# A nanobody against the acetolactate synthase small subunit

The target was the small subunit of acetolactate synthase from Alteromonadaceae, possibly a single domain of it. This subunit regulates an enzyme of branched-chain amino acid synthesis.

Target sequence: MQYQIELHLNNQPAALERVLQVVRYRQFQLEALQMQPQGQDKLTVQLKVSGQQSINILTSQLNKLYDLARLTIQHELPLQATA

Starting nanobody, 126 residues: QVQLQESGGGLVAAGGSLRLSCAASGNISSFLFIGWYRQAPGKERELVASIISSGGTNYADSVKGRFTISRDNAKNTVYLAMASLKPEDTAVYYCAALDLAALRSLRGSLLDLFYWGQGTQVTVSS

Folding the sequences together gives this model.
């Protein structure tokens, strides 16, 4: 199952690293990454991830990181994966 | 410090092709993210294409099917092959890279983690 998650990161480099660590820890694979700088202090990040676990496990843990970085998680509909 | 140098821009007729190159002074295989961005006059810089360390790619909708990002780790170079060019593709094209080691330093602003090239002009005539 493949998903797309949108994050809005403030000027917090550690937040991006922690996001990538959570994806790996929850056994999701990073399939693609888009990053759009927004001025000097903000970054919009879109992750495409795949995995066998419920996406809610990933998004719930990402929401807990919000206190360390100001990010907004948008739950996108699953992208249809074709082998 | 990593330095990025773009090349391959120029003037091309609509429907034509160009290949941009981004040569890095450091080991490009260690970058988490490498992206091509473009900026037209009076507009914000926008992502065109990206490639991550595992090889996954992404493209802006406006260039899907026409542009291809790839990398050659032996040459320390990332490429943007552009086909079926349109006047709307006219912009300065920038290469940007994010190194995992810089991310782990936890210093500076988030934008300071990106290495940027100087840009190369692409002009597509109608």
């Amino acid at each position: 199952m493949q998903y797309q998650i949108e994050l809005h990161l403030n000027n917090q480099p550690a937040a991006l690293e922690r996001v990538l660590q959570v994806v790996r820890y929850r056994q999701f694979q990073l399939e693609a990454l888009q990053m759009q700088p927004q001025g000097q202090d903000k970054l919009t990040v879109q992750l495409k991830v795949s995995g066998q676990q419920s996406i809610n496990i990933l998004t719930s843990q990402l929401n807990k990181l919000y206190d360390l970085a100001r990010l907004t998680i948008q739950h996108e509909l699953p992208l249809q994966a074709t082998a | 410090q990593v330095q990025l140098q773009e090349s391959g821009g120029g003037l091309v007729a609509a429907g034509g092709s160009l290949r941009l190159s981004c040569a890095a002074s450091g080991n490009i295989s260690s970058f988490l993210f490498i992206g091509w961005y473009r900026q037209a006059p009076g507009k914000e810089r926008e992502l065109v294409a990206s490639i991550i360390s595992s090889g996954g790619t992404n493209y802006a909708d406006s260039v899907k099917g026409r542009f291809t990002i790839s990398r050659d780790n032996a040459k320390n170079t990332v490429y943007l092959a552009m086909a079926s060019l349109k006047p709307e593709d006219t912009a300065v094209y920038y290469c940007a890279a994010l190194d995992l080691a810089a991310l782990r330093s936890l210093r500076g602003s988030l934008l300071d983690l990106f290495y940027w090239g100087q840009g190369t002009q692409v002009t597509v005539s109608s």

The site combined a target strand running from Leu30 to Pro37, a helix beginning at Pro13, and the loops around Asn11 and Gln40. The nanobody's CDR1, CDR2 and framework lay along the strand, while CDR3 reached across to the helix and loops.

All structures and binding verdicts here came from computation, and none was measured. Numbering is sequential along each chain, rather than by an antibody scheme. Residues belong to the nanobody unless marked as the target's. Each variant was built on, and compared with, the baseline, meaning the best design up to that point.

## CDR3 at the target loops, CDR2 at the strand

The first variant combined p.Leu110Tyr and p.Leu111Ala in CDR3. Leu110 had packed against target Pro13 and Leu43 and used its backbone to hydrogen-bond with target Asn11, while Leu111 had rested on target Pro37. The pair was predicted to improve binding and became the baseline. Tyr110 touched target Leu9, Asn10, Gln12, Pro13, Asp41, Lys42 and Leu43, and hydrogen-bonded to the backbone of target Asn10, Gln12 and Gln40. Ala111 met target Gln40, and Phe114 gained contact with target Pro37, although Leu47 lost a hydrogen bond. A ring with a polar tip probably suited this mix of nonpolar side chains and exposed backbone.

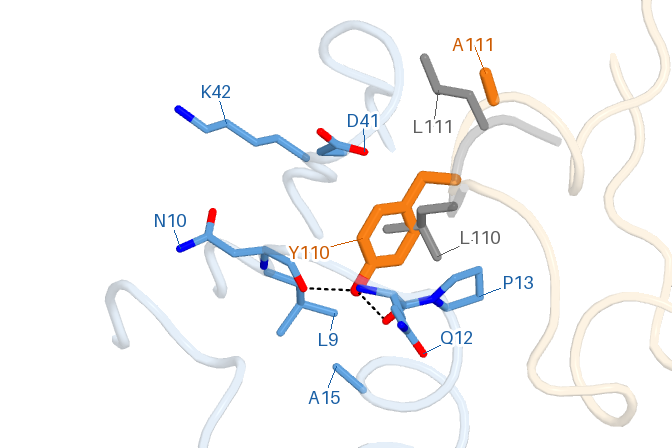
Substitutions p.Leu110Tyr and p.Leu111Ala near target Asn10, Gln12 and Pro13, with old side chains gray, new ones orange and target residues blue. In every panel, a dashed line is a polar contact in that particular model; only those that persist from model to model count as bonds in the text.

Next came p.Ser50Met with p.Tyr110Lys. Ser50, in CDR2, had hydrogen-bonded to the backbone of target Leu33, and Tyr110 had spanned the two target loops. This variant scored far below the baseline, and no reliable binding arrangement emerged. Methionine lacks serine's hydroxyl and lysine lacks a ring, so either substitution could have removed an anchor.

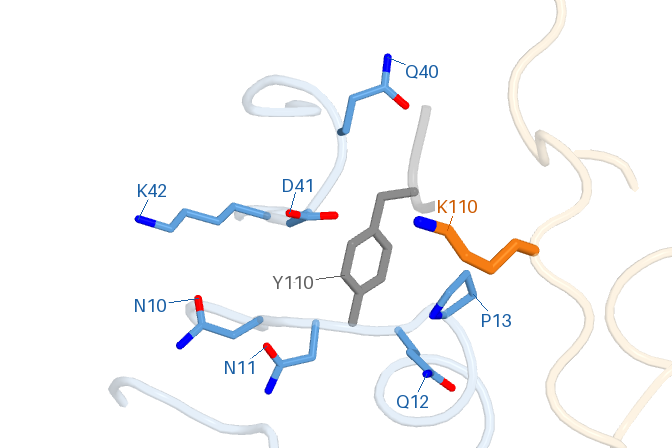
Substitution p.Tyr110Lys, overlaid on the baseline pose, beside target Asn10, Gln12 and Asp41.

Three neighbours changed together in p.Ser109Ile, p.Tyr110Ile and p.Ala111Val. Ser109 had hydrogen-bonded to target Gln40, which Ala111 also touched, with the tyrosine's network between them. The result was far inferior by the score, and its placement on the target was uncertain. Consecutive β-branched residues may have constrained the loop while removing its polar side chains.

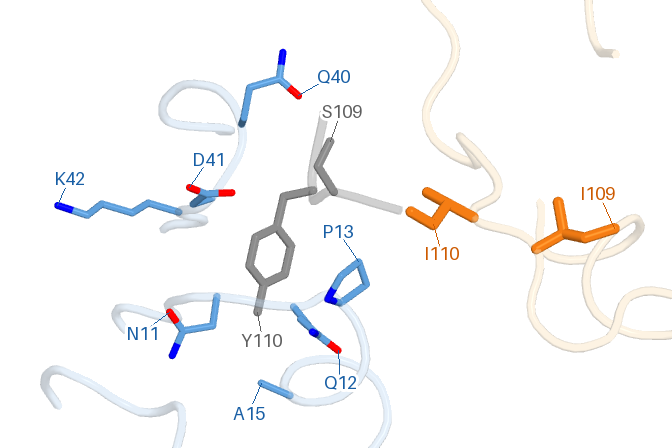
Substitutions p.Tyr110Ile and p.Ser109Ile, overlaid on the baseline pose, near target Gln12, Pro13 and Gln40.

The pair p.Thr57Leu and p.Phe114Val altered a CDR2 residue that only grazed target Glu31 and Ala32, and a CDR3 ring that covered target Met35, Pro37 and Leu43. It was predicted to impair binding severely, and the complex could not be modelled with confidence. Valine was plausibly too short to cover that hydrophobic patch, though its effect was not isolated.

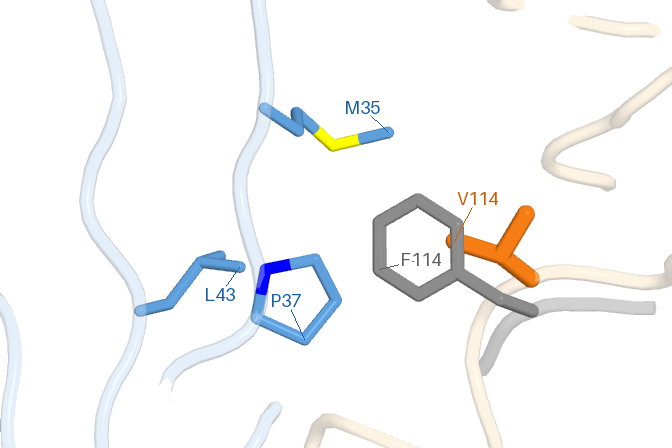
Substitution p.Phe114Val beside target Met35, Pro37 and Leu43.

## The target helix and the neighbouring strand

In p.Leu103His with p.Leu113Phe, both original leucines had touched target Pro13, and Leu103 had also reached target Leu16 and Glu17. The variant scored below the baseline. His103 made no lasting contact, Phe113 stayed on the proline, and Ser109 let go of target Gln40. A more polar residue at 103 seemed a poor match for the helix's nonpolar face.

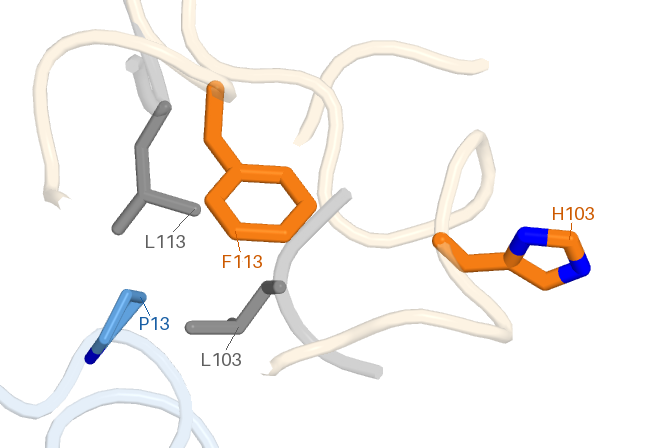
Substitutions p.Leu103His and p.Leu113Phe near target Pro13, with the baseline nanobody overlaid on the variant's pose.

Another variant joined p.Leu32Val in CDR1 to p.Ser50Lys. Both original residues had engaged target Leu33, the leucine by packing and the serine through its backbone hydrogen bond. By the score this was far inferior, with no dependable docking. As with methionine earlier, a long side chain at 50 may not have fitted against the strand, and the shorter valine could have added to the loss.

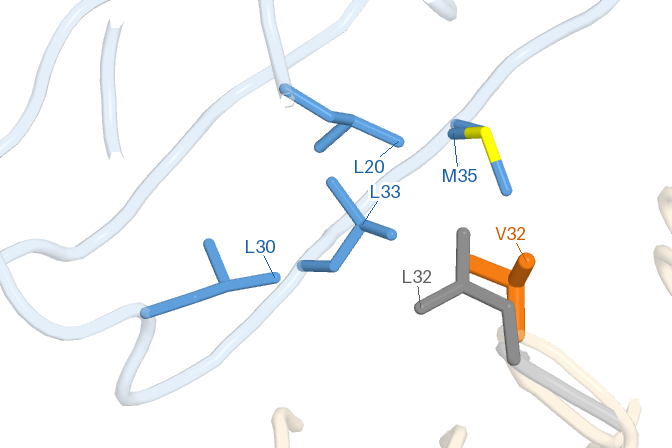
Substitution p.Leu32Val, overlaid on the baseline pose, near target Leu20, Leu30 and Leu33.

Substitutions p.Arg107Val and p.Gly108Ile replaced two residues that merely brushed target Pro13. Predicted binding was essentially unchanged, so the baseline stayed. Val107 packed on the proline, Ile108 remained marginal, and Leu106 lost contact with target Ala14. Extra hydrophobic bulk at this rim apparently offered little.

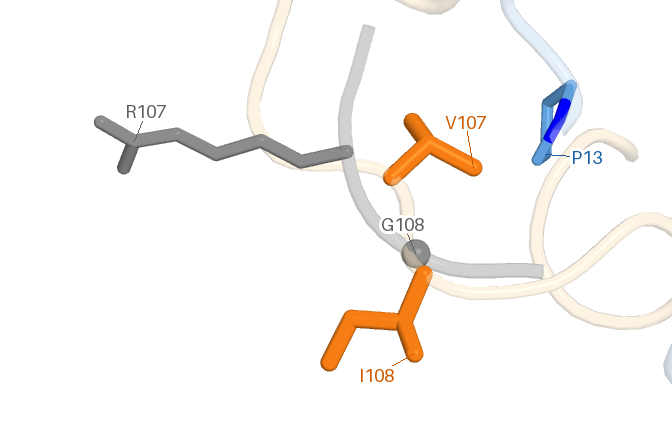
Substitutions p.Arg107Val and p.Gly108Ile beside target Pro13.

The next variant carried p.Phe33His and p.Ser109Leu. Phe33, in CDR1, had lain across target Leu33, Gln34 and Met35, and Ser109 had bonded to target Gln40. It scored far below the baseline and yielded no trustworthy pose. One likely explanation was a double mismatch, with a polar ring on a nonpolar patch and a nonpolar side chain beside an amide.

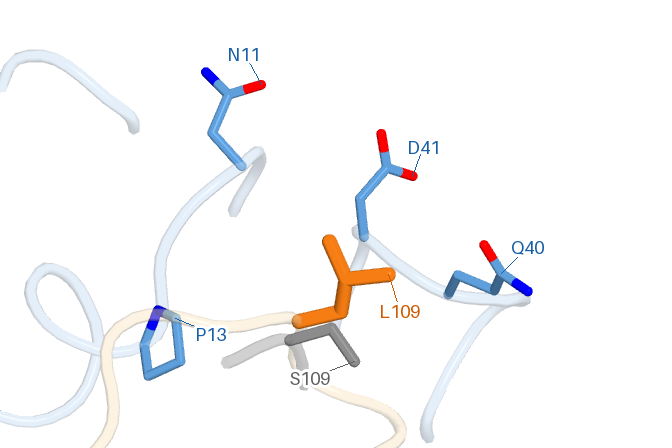
Substitution p.Ser109Leu near target Asn11, Gln40 and Asp41.

With p.Leu106Met and p.Ser109Gly, the contacts in question were Leu106 on target Ala14 and, again, Ser109 on target Gln40. The variant scored about level with the baseline and was not kept. Met106 preserved the alanine contact, Gly109 scarcely touched the target, and Arg104 formed a salt bridge with target Glu17. The serine's hydrogen bond thus appeared dispensable, unless the salt bridge compensated for it.

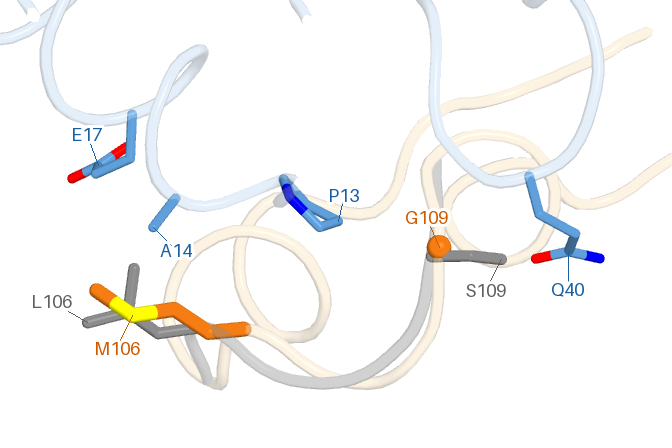
Substitutions p.Ser109Gly and p.Leu106Met near target Pro13, Ala14 and Gln40.

## Around target Met35 and Gln34

Substitution p.Tyr110Lys returned, now with p.Phe114Met. These replaced the ring between the target loops and the ring over target Met35, Pro37 and Leu43. The combination was predicted to impair binding. Lys110 kept only a salt bridge with target Asp41, and Met114 no longer reached target Leu43. An ion pair evidently could not repay the lost packing and hydrogen bonds. Because a pose survived here, Met50 had probably contributed to the earlier lysine variant's collapse.

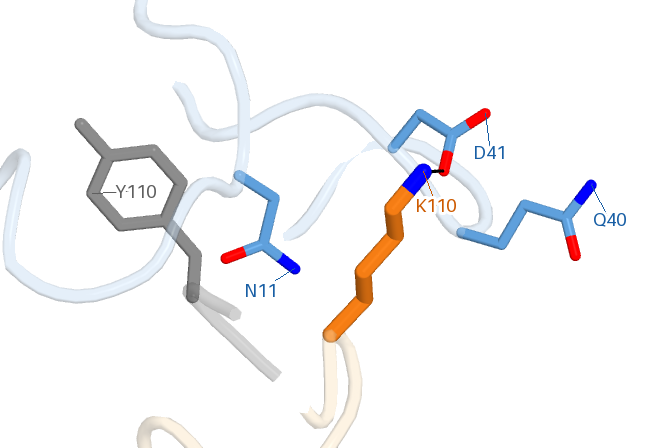
Substitution p.Tyr110Lys near target Asn11, Gln40 and Asp41, with the baseline nanobody overlaid on the variant's pose.

Along the strand, p.Phe33Ile was paired with p.Ile52Val. Phe33 had covered target Leu33 through Met35, and Ile52 had packed against target Leu30, Ala32 and Leu33. The variant fell far below the baseline in score, and its docking was unresolved. Both replacements were hydrophobic but smaller, suggesting that size and shape mattered as well as greasiness.

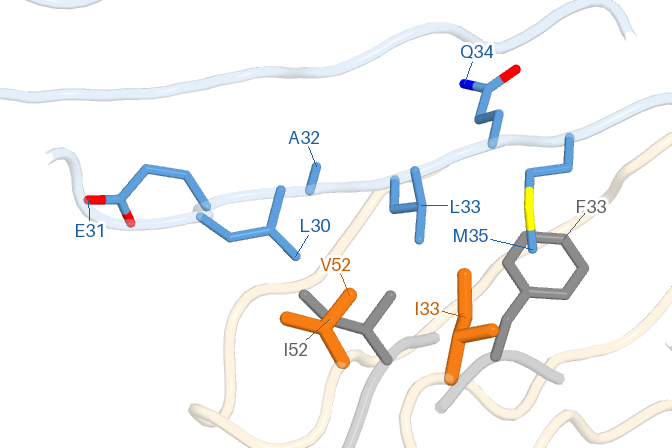
Substitutions p.Ile52Val and p.Phe33Ile along target Leu30 to Met35.

Then came p.Asn58Ser and p.Leu98Ile. Asn58 had touched and hydrogen-bonded to target Gln34, and Leu98 had packed on target Met35. This variant was superior by the score and became the baseline. Both new residues kept those contacts, while Leu47 regained its backbone hydrogen bond to target Gln36 and Arg104 paired with target Glu17. A subtly better fit was possible, but the contacts did not reveal which substitution helped.

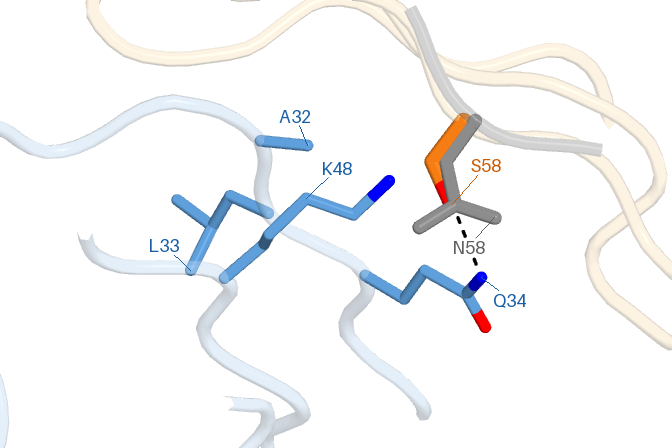
Substitution p.Asn58Ser beside target Ala32, Leu33 and Gln34.

## The rim near target Gln40

In p.Ser54Met with p.Ala111His, the serine had only skimmed target Leu30, whereas the alanine had packed on target Gln40 and shared a backbone hydrogen bond with it. Binding was predicted to weaken. Met54 found no stable partner, His111 kept the packing without the bond, and Ile52 lost target Ala32. The larger residue at 111 may have shifted the loop's backbone.

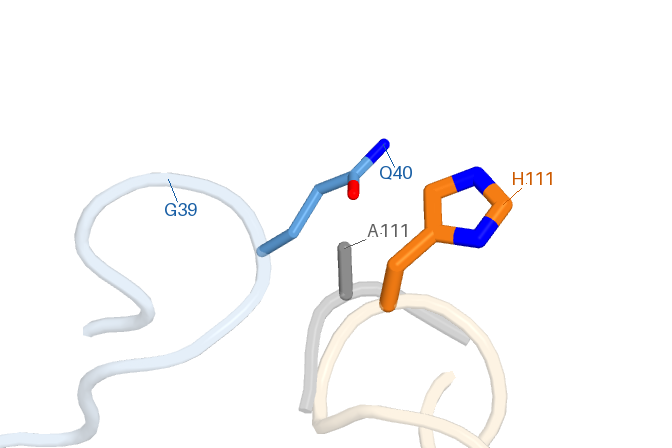
Substitution p.Ala111His beside target Gly39 and Gln40.

A CDR3 variant combined p.Ala102Tyr, p.Leu106Gly and p.Ser109Asn. Ala102 had lacked a persistent contact, Leu106 now only grazed target Pro13, and Ser109 had bonded to the backbone of target Gln40. It scored above the baseline and replaced it. Neither Tyr102 nor Gly106 held a target contact, and Asn109 packed on the glutamine without the hydrogen bond. Arg104 added packing on target Glu17 but also approached the like-charged target Arg24. These contacts did not clearly explain the gain, which may have come from loop shape.

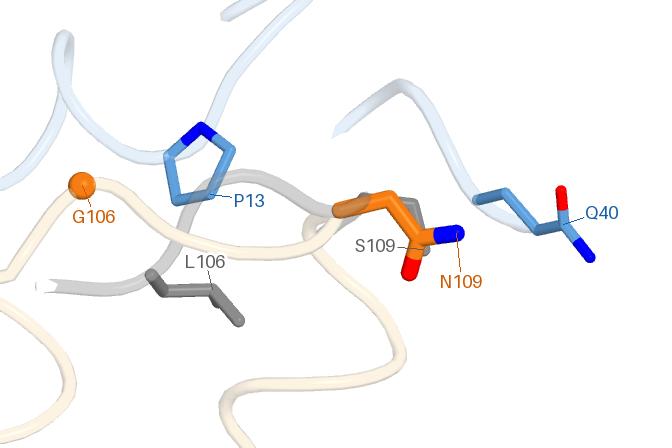
Substitutions p.Ser109Asn and p.Leu106Gly near target Pro13 and Gln40.

## CDR1 and the groove between the target loops

Substitutions p.Leu32Ile and p.Leu113Phe changed one leucine lying against target Leu20 and Leu33 and another against target Pro13. They were predicted to impair binding greatly. Ile32 lost target Leu33 and hardly reached Leu20, while Phe113 added contact with target Leu16. Leucine's shape probably mattered at 32, although both variants containing Phe113 had now fared poorly.

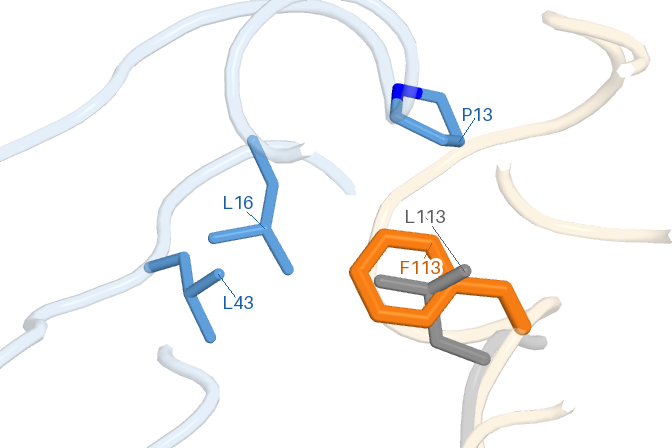
Substitution p.Leu113Phe near target Pro13, Leu16 and Leu43.

The variant p.Gly56Pro with p.Tyr110Leu replaced a glycine at the edge of target Glu31 and restored the original residue in place of the extensively bonded tyrosine. It was far inferior by the score. Pro56 packed on the glutamate. Leu110 retained most of the packing and made a backbone bond to target Asn11, but lost target Pro13 and the tyrosine's hydrogen bonds. This fitted a role for those bonds, though proline could also have strained CDR2.

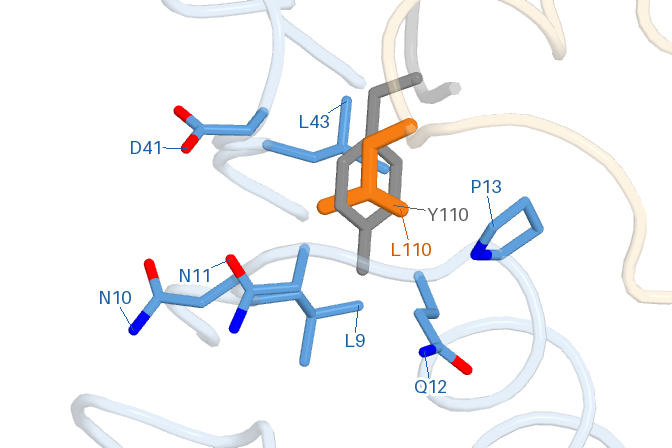
Substitution p.Tyr110Leu among target Leu9, Asn10, Gln12 and Leu43.

Next, p.Leu32Val accompanied p.Tyr110His, altering the contact with target Leu20 and Leu33 and the ring between the loops. The variant scored below the baseline. Val32 was left just grazing target Leu20. His110 kept much of the packing but none of the hydrogen bonds, and Asn109 lost target Gln40. Both replacements seemed too short to do their predecessors' work.

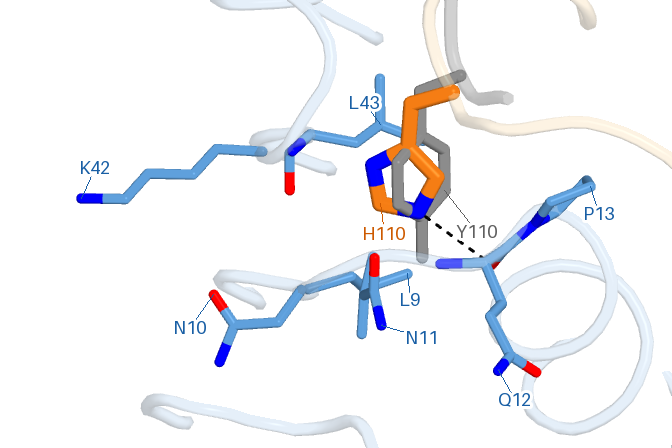
Substitution p.Tyr110His among target Asn10, Gln12, Pro13 and Leu43.

Substitutions p.Phe33Ile, p.Ile52Trp and p.Ala111Gln were made together. Phe33 had contacted target Leu33 and Met35, Ile52 target Leu30, Ala32 and Leu33, and Ala111 target Gln40. A large loss of binding was predicted. Ile33 no longer reached target Met35, Trp52 added target Glu31, and Gln111 made only glancing contacts. The extra bulk at 52 apparently did not offset the losses, and may itself have fitted badly.

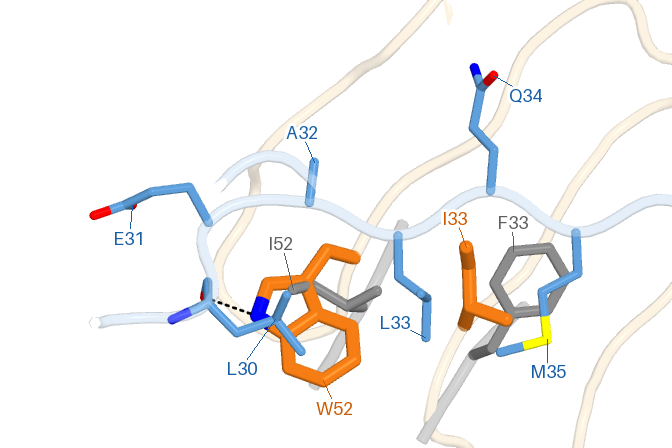
Substitutions p.Ile52Trp and p.Phe33Ile along target Leu30 to Met35.

## The resulting interface

The best design carried p.Asn58Ser, p.Leu98Ile, p.Ala102Tyr, p.Leu106Gly, p.Ser109Asn, p.Leu110Tyr and p.Leu111Ala. It scored far above the starting nanobody, and its interface was modelled with confidence.

Final sequence: QVQLQESGGGLVAAGGSLRLSCAASGNISSFLFIGWYRQAPGKERELVASIISSGGTSYADSVKGRFTISRDNAKNTVYLAMASLKPEDTAVYYCAAIDLAYLRSGRGNYADLFYWGQGTQVTVSS

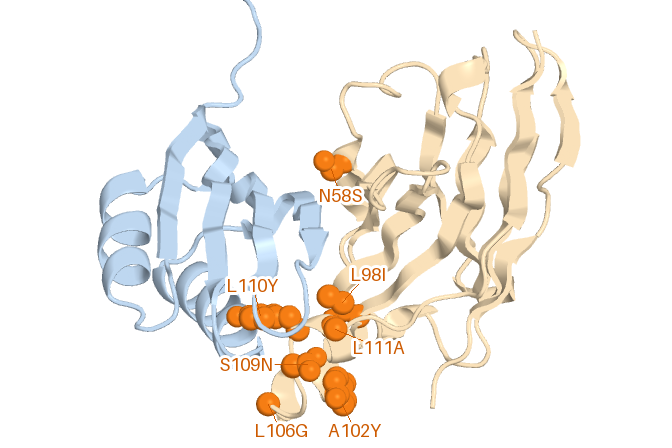
The final complex, with the target pale blue, the nanobody pale orange and side chains that differ from the start as orange spheres.

## What this target wants from a binder

Substitutions were always tested in groups, so individual preferences remained inferences. The predictions favored tyrosine at 110, where it combined broad packing with hydrogen bonds to the target's loop backbone. Beside it, they favored alanine at 111 and a small or polar residue at 109.

The target's nonpolar surface was best covered by Leu32, Phe33 and Ile52 around target Leu33, by Ile98 and Phe114 at target Met35, and by Leu103 and Leu113 at target Pro13. Serines at 50 and 58 supplied compact hydrogen bonds to the strand, supported by framework Tyr37 and Arg45, while Arg104 paired with target Glu17. Positions 106 to 108 appeared tolerant.

The predictions argued against replacing the rings at 33, 110 and 114, shortening or β-branching Leu32, enlarging 50, 111 or 113, and putting a bulky hydrophobe at 109. Side chains that matched the local shape and preserved bonds to the target's backbone were generally favored over added bulk or a lone salt bridge.